# Nanobody substitutions against argininosuccinate lyase

The target is argininosuccinate lyase from Rhizobiales bacterium UBA3134, possibly a single domain of it.

Target sequence: MLAAQINAQAQNRQDFVLINKTGYEISEVYISTIKTNDWEENVIGDESLEDDEARTIRFANAGKACIWDLKVVYEDDDSTAVWNGIDLCKTSRVTLFYNRNSGRTSATFD

Starting nanobody, numbered sequentially along the chain: QVQLQESGGGLVQAGGSLRLSCAASGSLLSNDVVGWYRQAPGKQREFVAISVLGINRAAGSVKGRFTISRDNAKNTVYLQMNSLEPEDTAVYYCNVDTVFGRYWGQGTQVTVSA

A model of the two together, with the target as the first chain:
């Protein structure tokens, strides 16, 4: 047990870190491939993602799909936002923004 | 399996400072989300600060007063708490969120007296 721990186990290439910079609490996060058009279960469970908080989004059985859609639900009013066509094979970090003056959401993919 | 042990809590007067430490039993990777959370009596656990991929962020309620840092060579995460207020009284928990799961420490009590 005192030996150095090794994180060499294979991980899904679609796994990513989600960073909430919207200014609002996110209560639910969903991901789906464009081919299934089915939202799966809430991937953050019952622990909301607060403003400036980050969470690892893990895929159990992503297969080969690289292109995914992301949906979030905001805690205070249950409104939603969707980002389509994210290449998660080339993205390890997704940062979400919201402009209160324009009412527009945006994201960066890195 | 990651095991986490917090230390550095205690009693401090308002306006004072504390530094919390969290020792991890395994290697911390840059893409592991490390963070601090707190829970006051009768309240939900709330986010305090995170560090991931060279990015450090703190919750709005503590921004400018609390600073997270990490020392990957020591597998240790720190929380520097300055200008402490009685409202900061809580149990502080270390958290590591990896591709394999989320892991929590047992917590360390911070008490800020007026």
């Amino acid at each position: 047990m005192l030996a150095a721990q090794i994180n060499a186990q294979a991980q899904n290439r679609q796994d990513f870190v989600l960073i909430n910079k919207t200014g609002y609490e996110i209560s639910e996060v969903y991901i789906s491939t464009i081919k299934t058009n089915d939202w799966e279960e809430n991937v953050i469970g019952d622990e909301s993602l607060e403003d400036d908080e980050a969470r690892t989004i893990r895929f159990a059985n992503a297969g080969k799909a690289c292109i995914w859609d992301l949906k979030v639900v905001y805690e205070d009013d249950d409104s939603t936002a969707v980002w389509n066509g994210i290449d998660l094979c080339k993205t390890s970090r997704v940062t979400l923004f919201y402009n209160r003056n324009s009412g527009r959401t945006s994201a960066t993919f890195d | 399996q990651v095991q986490l042990q917090e230390s550095g809590g205690g009693l401090v007067q308002a306006g004072g400072s504390l530094r919390l430490s969290c020792a991890a039993s395994g290697s911390l990777l840059s893409n592991d989300v490390v963070g601090w959370y707190r829970q006051a009596p009768g309240k939900q656990r709330e986010f305090v600060a995170i560090s991931v991929l060279g990015i450090n962020r703190a919750a709005g309620s503590v921004k400018g007063r609390f600073t997270i840092s990490r020392d990957n060579a020591k597998n240790t995460v720190y929380l520097q708490m300055n200008s402490l207020e009685p409202e900061d009284t809580a149990v502080y928990y270390c958290n590591v969120d990896t591709v394999f799961g989320r892991y929590w420490g047992q917590g360390t009590q911070v008490t800020v007296s007026a």

Every structure and every effect on binding here comes from a prediction model's assessment of the interface, and none is measured.

## Round 1: V33I

The binder's Val33, in CDR1, rests against the target's Val17 and Ala54. With isoleucine there, computed binding goes up, and this design becomes the incumbent. Ile33 keeps both contacts and also reaches the target's Arg55 and Thr56, although the binder's Leu53 and Asp97 each lose a contact. The extra carbon probably fills space against these target strands.

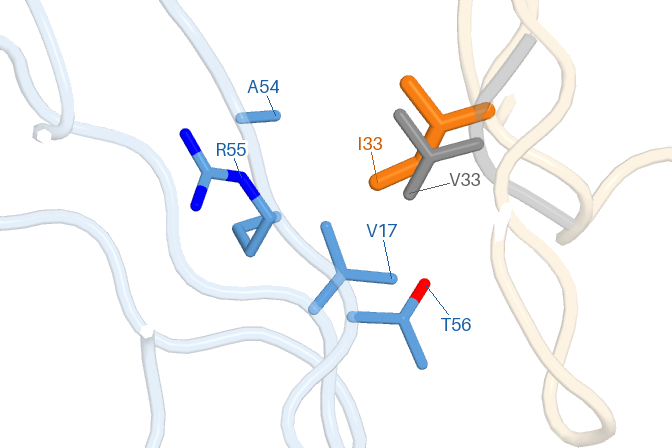
V33I beside the target's Val17, Ala54, Arg55 and Thr56, with the old side chain gray, the new one orange and target residues blue. These views use one predicted model apiece and draw its polar contacts as dashes; only those that persist from model to model count as bonds in the text.

## Round 2: D97N

Asp97, in CDR3, packs and hydrogen-bonds against the target's Thr56 and forms a salt bridge with its Arg58. The amide is predicted to be strongly deleterious, so the incumbent stands. Asn97 only grazes the target's Arg55, Thr56 and Arg58. Since the two side chains are nearly the same size, the lost negative charge is the likely cause.

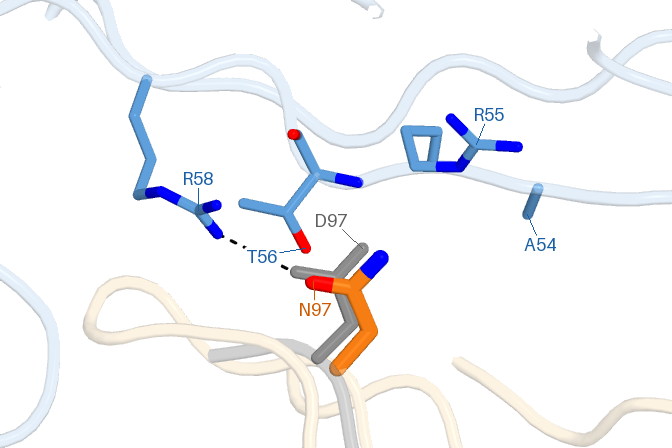
D97N with the target's Arg55, Thr56 and Arg58.

## Round 3: L53D + F100Y

Leu53 in CDR2 hardly touches the target's Arg93, and Phe100 in CDR3 just brushes its Arg58. Computed binding goes up, and both substitutions carry forward. Asp53 forms a salt bridge with Arg93, while Tyr100 lies loosely along the target's Asn7, Gln9, Ala10, Gln11 and Arg58. The new charge pair is a plausible contributor, but the two substitutions cannot be credited separately.

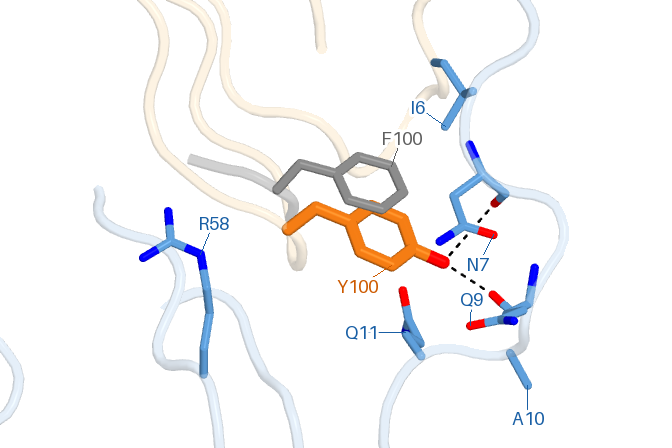
F100Y near the target's Asn7, Gln9, Ala10, Gln11 and Arg58.

## Round 4: V99G

Val99, in CDR3, leans on the target's Gln11. Removing its side chain is predicted to be deleterious, and valine stays. Gly99 has only a faint contact with the target's Arg58. Glycine gives up the packing and may also leave the loop too flexible.

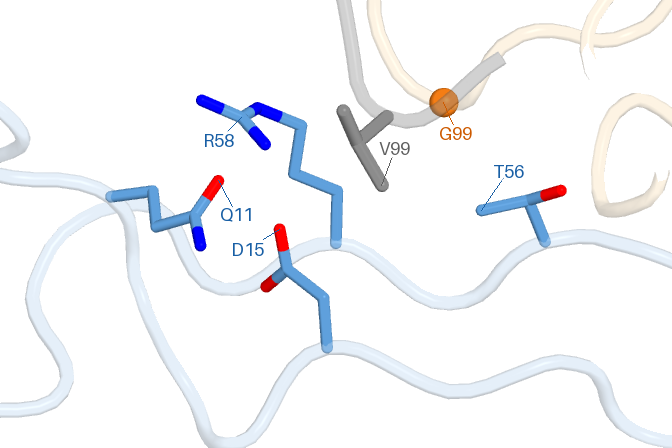
V99G with the target's Gln11, Asp15, Thr56 and Arg58.

## Round 5: I33R

The binder's Ile33 sits against the target's Val17, Ala54 and Arg55. Arginine sends computed binding sharply down and is discarded. The model cannot place this variant with confidence, so there are no new contacts to read. A long, charged side chain probably fits poorly in a largely nonpolar spot next to another arginine.

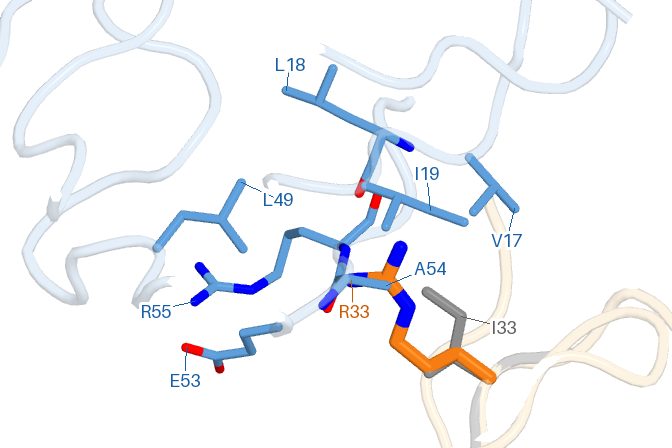
I33R laid onto the incumbent's pose, near the target's Val17, Ala54 and Arg55.

## Round 6: R57L

Arg57, in CDR2, forms a salt bridge with the target's Asp52 but also presses against the like-charged Lys21. Leucine is predicted to be strongly beneficial, giving a new incumbent. Leu57 still packs against Asp52, and the binder's Asp53 gains packing with the target's Arg93. Relief from the repulsion, with enough side chain left to cover the surface, seems to outweigh the lost salt bridge.

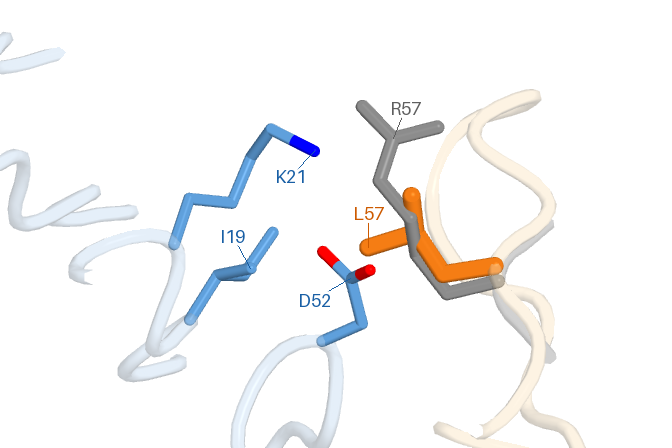
R57L with the target's Ile19, Lys21 and Asp52.

## Round 7: G101V

Gly101, in CDR3, makes only glancing contact with the target's Arg58. Computed binding goes down steeply with valine, so glycine is retained. Val101 adds no real contact, while the binder's Asp97 loses a backbone hydrogen bond to the target's Thr56 and Asp53 loses packing against Arg93. The loop may need a backbone shape that a branched residue cannot easily adopt.

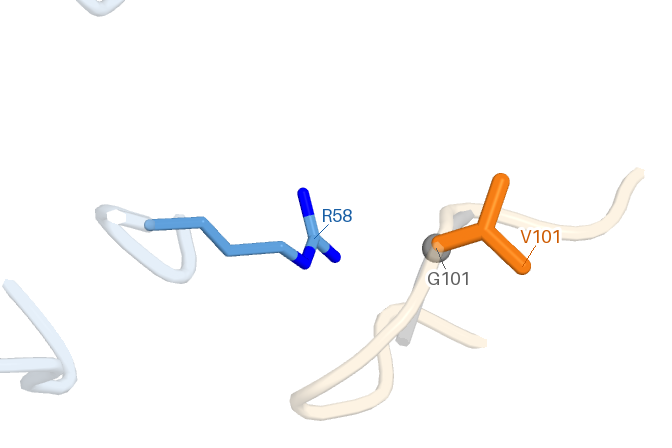
G101V beside the target's Arg58.

## Round 8: D53W + D97Y

The binder's Asp53 pairs with the target's Arg93, and Asp97 holds the target's Thr56 and Arg58. The two aromatics together are predicted to be highly deleterious, and neither is kept. No reliable binding mode emerges. Two salt-bridging groups give way to bulky rings at once, so blame cannot be divided, though round 2 suggests that losing Asp97 could be enough.

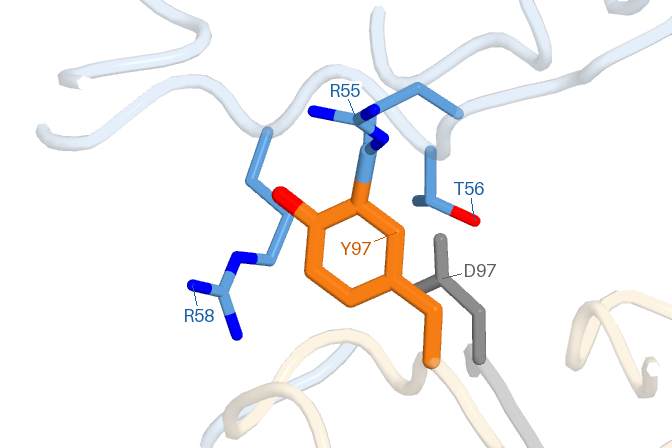
D97Y with the target's Arg55, Thr56 and Arg58.

## Round 9: Y100L

The incumbent's Tyr100 lies against the target's Gln11. Leucine is predicted to be neutral, and tyrosine remains. Leu100 only skims the target's Ala10 and Arg58. Neither the ring nor its contact with Gln11 appears to matter much.

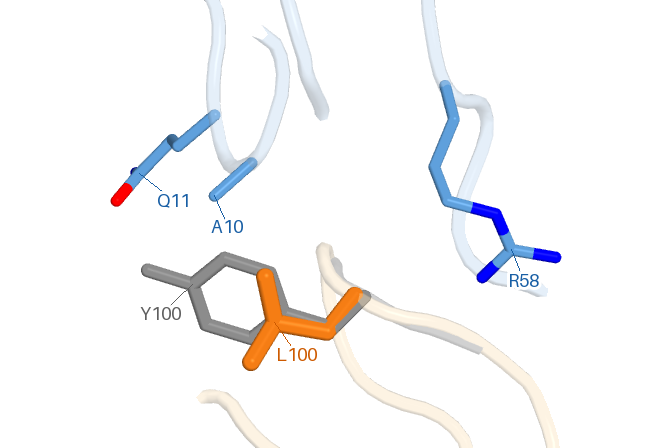
Y100L with the target's Ala10, Gln11 and Arg58.

## Round 10: R102N

Arg102, in CDR3, forms a salt bridge with the target's Glu47 and packs along its Arg55 despite their shared charge. With asparagine, computed binding goes far down, leaving the incumbent in place. Asn102 loses both contacts and scarcely reaches the target's Arg58, and the binder's Ile50 comes away from Ala54. Unlike at position 57, arginine's contacts here seem well worth the nearby like charge.

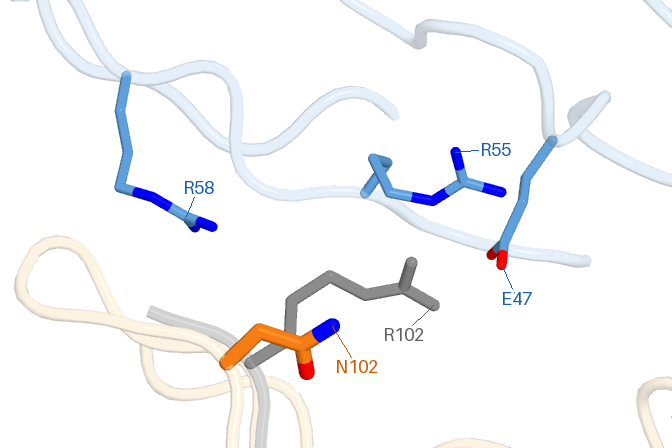
R102N with the target's Glu47, Arg55 and Arg58.

## Round 11: L57V + D97T

The binder's Leu57 covers the target's Asp52, while Asp97 engages the target's Thr56 and Arg58. This pair is predicted to be severely deleterious and is dropped. The model finds no trustworthy placement for it. Threonine cannot form the salt bridge and valine has less reach than leucine, so either or both could be responsible.

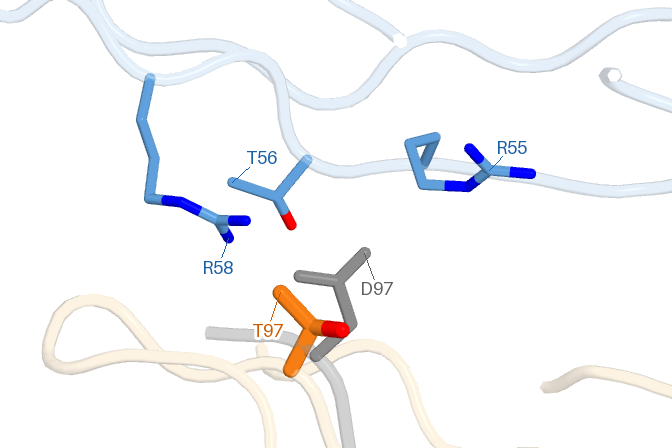
D97T laid onto the incumbent's pose, near the target's Arg55, Thr56 and Arg58.

## Round 12: I33Q

Ile33 of the binder contacts the target's Val17, Ala54, Arg55 and Thr56. Computed binding goes down heavily with glutamine, and isoleucine stays. The docked position becomes uncertain, as it does with arginine. Glutamine is uncharged, which suggests that this site needs a compact hydrophobic side chain and that avoiding charge is not enough.

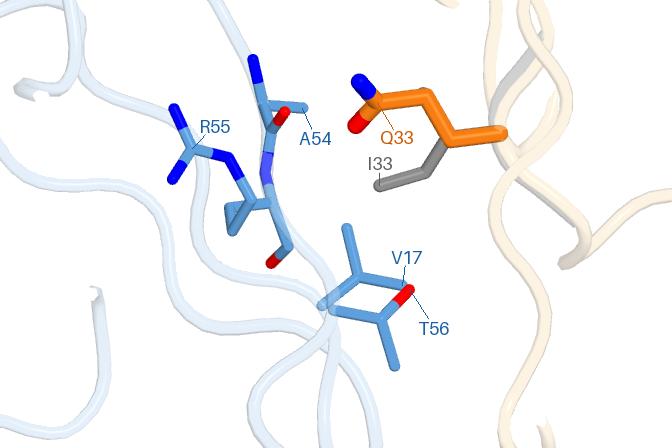
I33Q laid onto the incumbent's pose, near the target's Val17, Ala54, Arg55 and Thr56.

## Round 13: D53Y

The binder's Asp53 both packs against the target's Arg93 and forms a salt bridge with it. Tyrosine leaves computed binding essentially unchanged and is not adopted. Tyr53 lies on the target's Arg93 and Val17, while the binder's Ile33 and Ile50 each lose a contact. Ring packing may make up for the missing charge pair, so a negative charge does not look essential here.

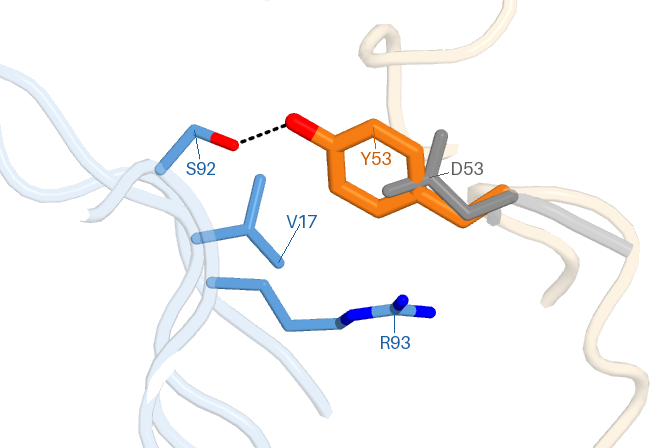
D53Y with the target's Val17, Ser92 and Arg93.

## Round 14: L57V

Leu57, which rests on the target's Asp52, now changes on its own. Valine is predicted to be strongly deleterious, so leucine is kept. Val57 still touches Asp52. The binder's Ile50 loses its contact with the target's Ala54, and Phe47 gains a backbone hydrogen bond to Glu50. These small shifts do not explain so large a drop, but being uncharged and hydrophobic is evidently not sufficient, and leucine's length or shape may matter.

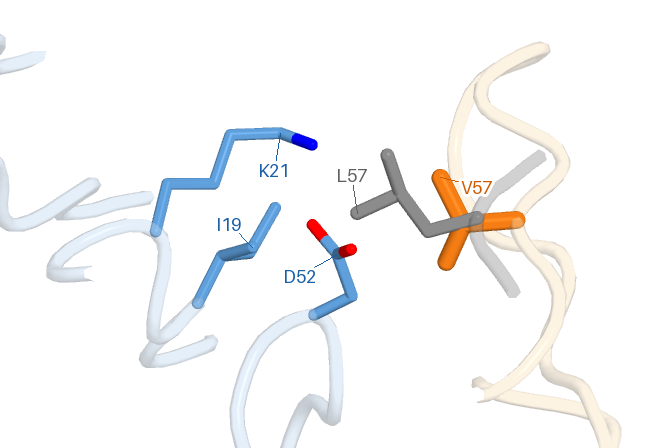
L57V with the target's Ile19, Lys21 and Asp52.

## Round 15: I50L

Ile50, in CDR2, packs against the target's Ala54. Its isomer leucine is predicted to be neutral, and the incumbent holds. Leu50 touches the target's Glu53 as well as Ala54. The binder's Phe47 and Leu57 each gain a contact, while Asp53 and Asp97 each lose one, so the gains and losses may simply cancel.

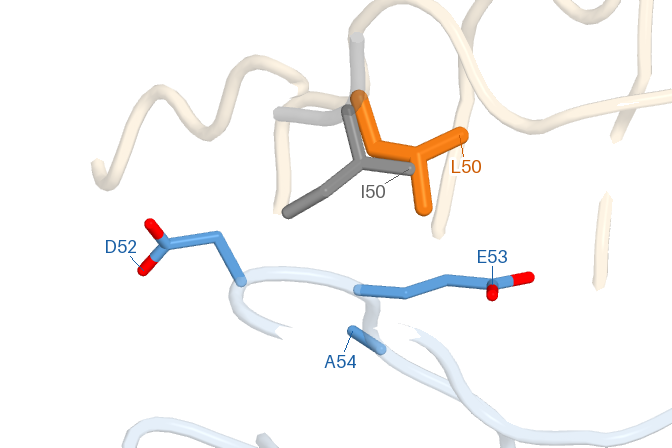
I50L with the target's Asp52, Glu53 and Ala54.

## Round 16: I50Y

The same Ile50, against the target's Ala54, now becomes aromatic. Computed binding goes down markedly, and tyrosine is rejected. Tyr50 touches the target's Glu53 and Ala54 just as leucine does, and the binder's Asp53 again loses packing against Arg93. The contacts therefore do not explain the difference, although the ring may be too bulky or its hydroxyl poorly accommodated.

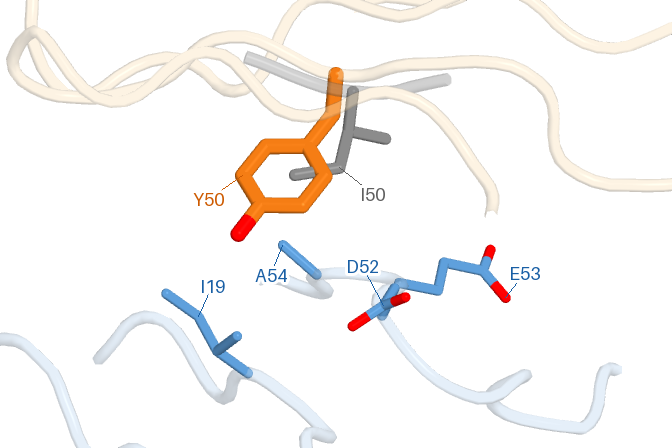
I50Y with the target's Ile19, Asp52, Glu53 and Ala54.

## Round 17: T98V + R102E

In CDR3, Thr98 makes a backbone hydrogen bond to the target's Arg58, and Arg102 contacts the target's Glu47 and Arg55. The combination is predicted to be very deleterious and is not carried forward. The model gives it no dependable pose. Charge reversal could turn the attraction to Glu47 into repulsion, consistent with round 10, but the effect of T98V is not isolated.

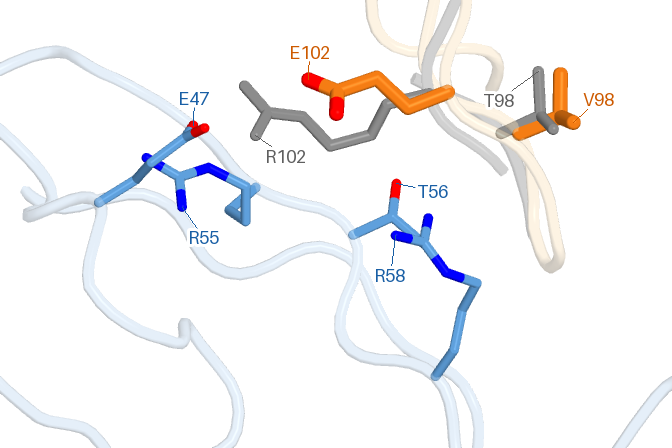
T98V + R102E laid onto the incumbent's pose, near the target's Glu47, Arg55, Thr56 and Arg58.

## The final design

The best design overall comes from round 6 and carries V33I + L53D + R57L + F100Y. Its computed binding is far above that of the start, and its interface is predicted with confidence.

Final sequence: QVQLQESGGGLVQAGGSLRLSCAASGSLLSNDIVGWYRQAPGKQREFVAISVDGINLAAGSVKGRFTISRDNAKNTVYLQMNSLEPEDTAVYYCNVDTVYGRYWGQGTQVTVSA

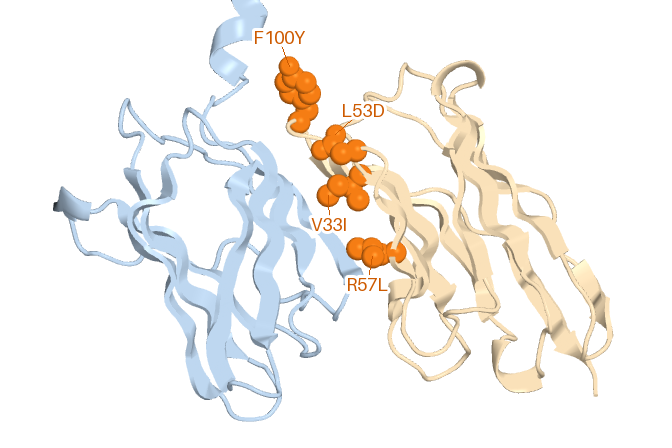
The final complex, with the target pale blue, the binder pale orange and the side chains that differ from the start as orange spheres.

## What this target wants from a binder

The predictions favor aliphatic side chains of the right size against the target's surface around Val17, Asp52 and Ala54. On the binder, that means isoleucine at 33, isoleucine or leucine at 50, and leucine at 57. Arginine or glutamine at 33, tyrosine at 50, and arginine or valine at 57 all fare worse.

In CDR3, they favor two charged anchors: Asp97 for the target's Thr56 and Arg58, and Arg102 for its Glu47. Avoid neutralizing either. Keep Val99 for packing and Gly101, probably for loop shape.

Other binder positions are more forgiving. Aspartate or tyrosine serves at 53, facing the target's Arg93, and tyrosine or leucine serves at 100. The framework residues Tyr37, Arg45, Phe47 and Lys63 also meet the target's acidic Glu47, Glu50, Asp52 and Glu53 in the final model, but no round tests them.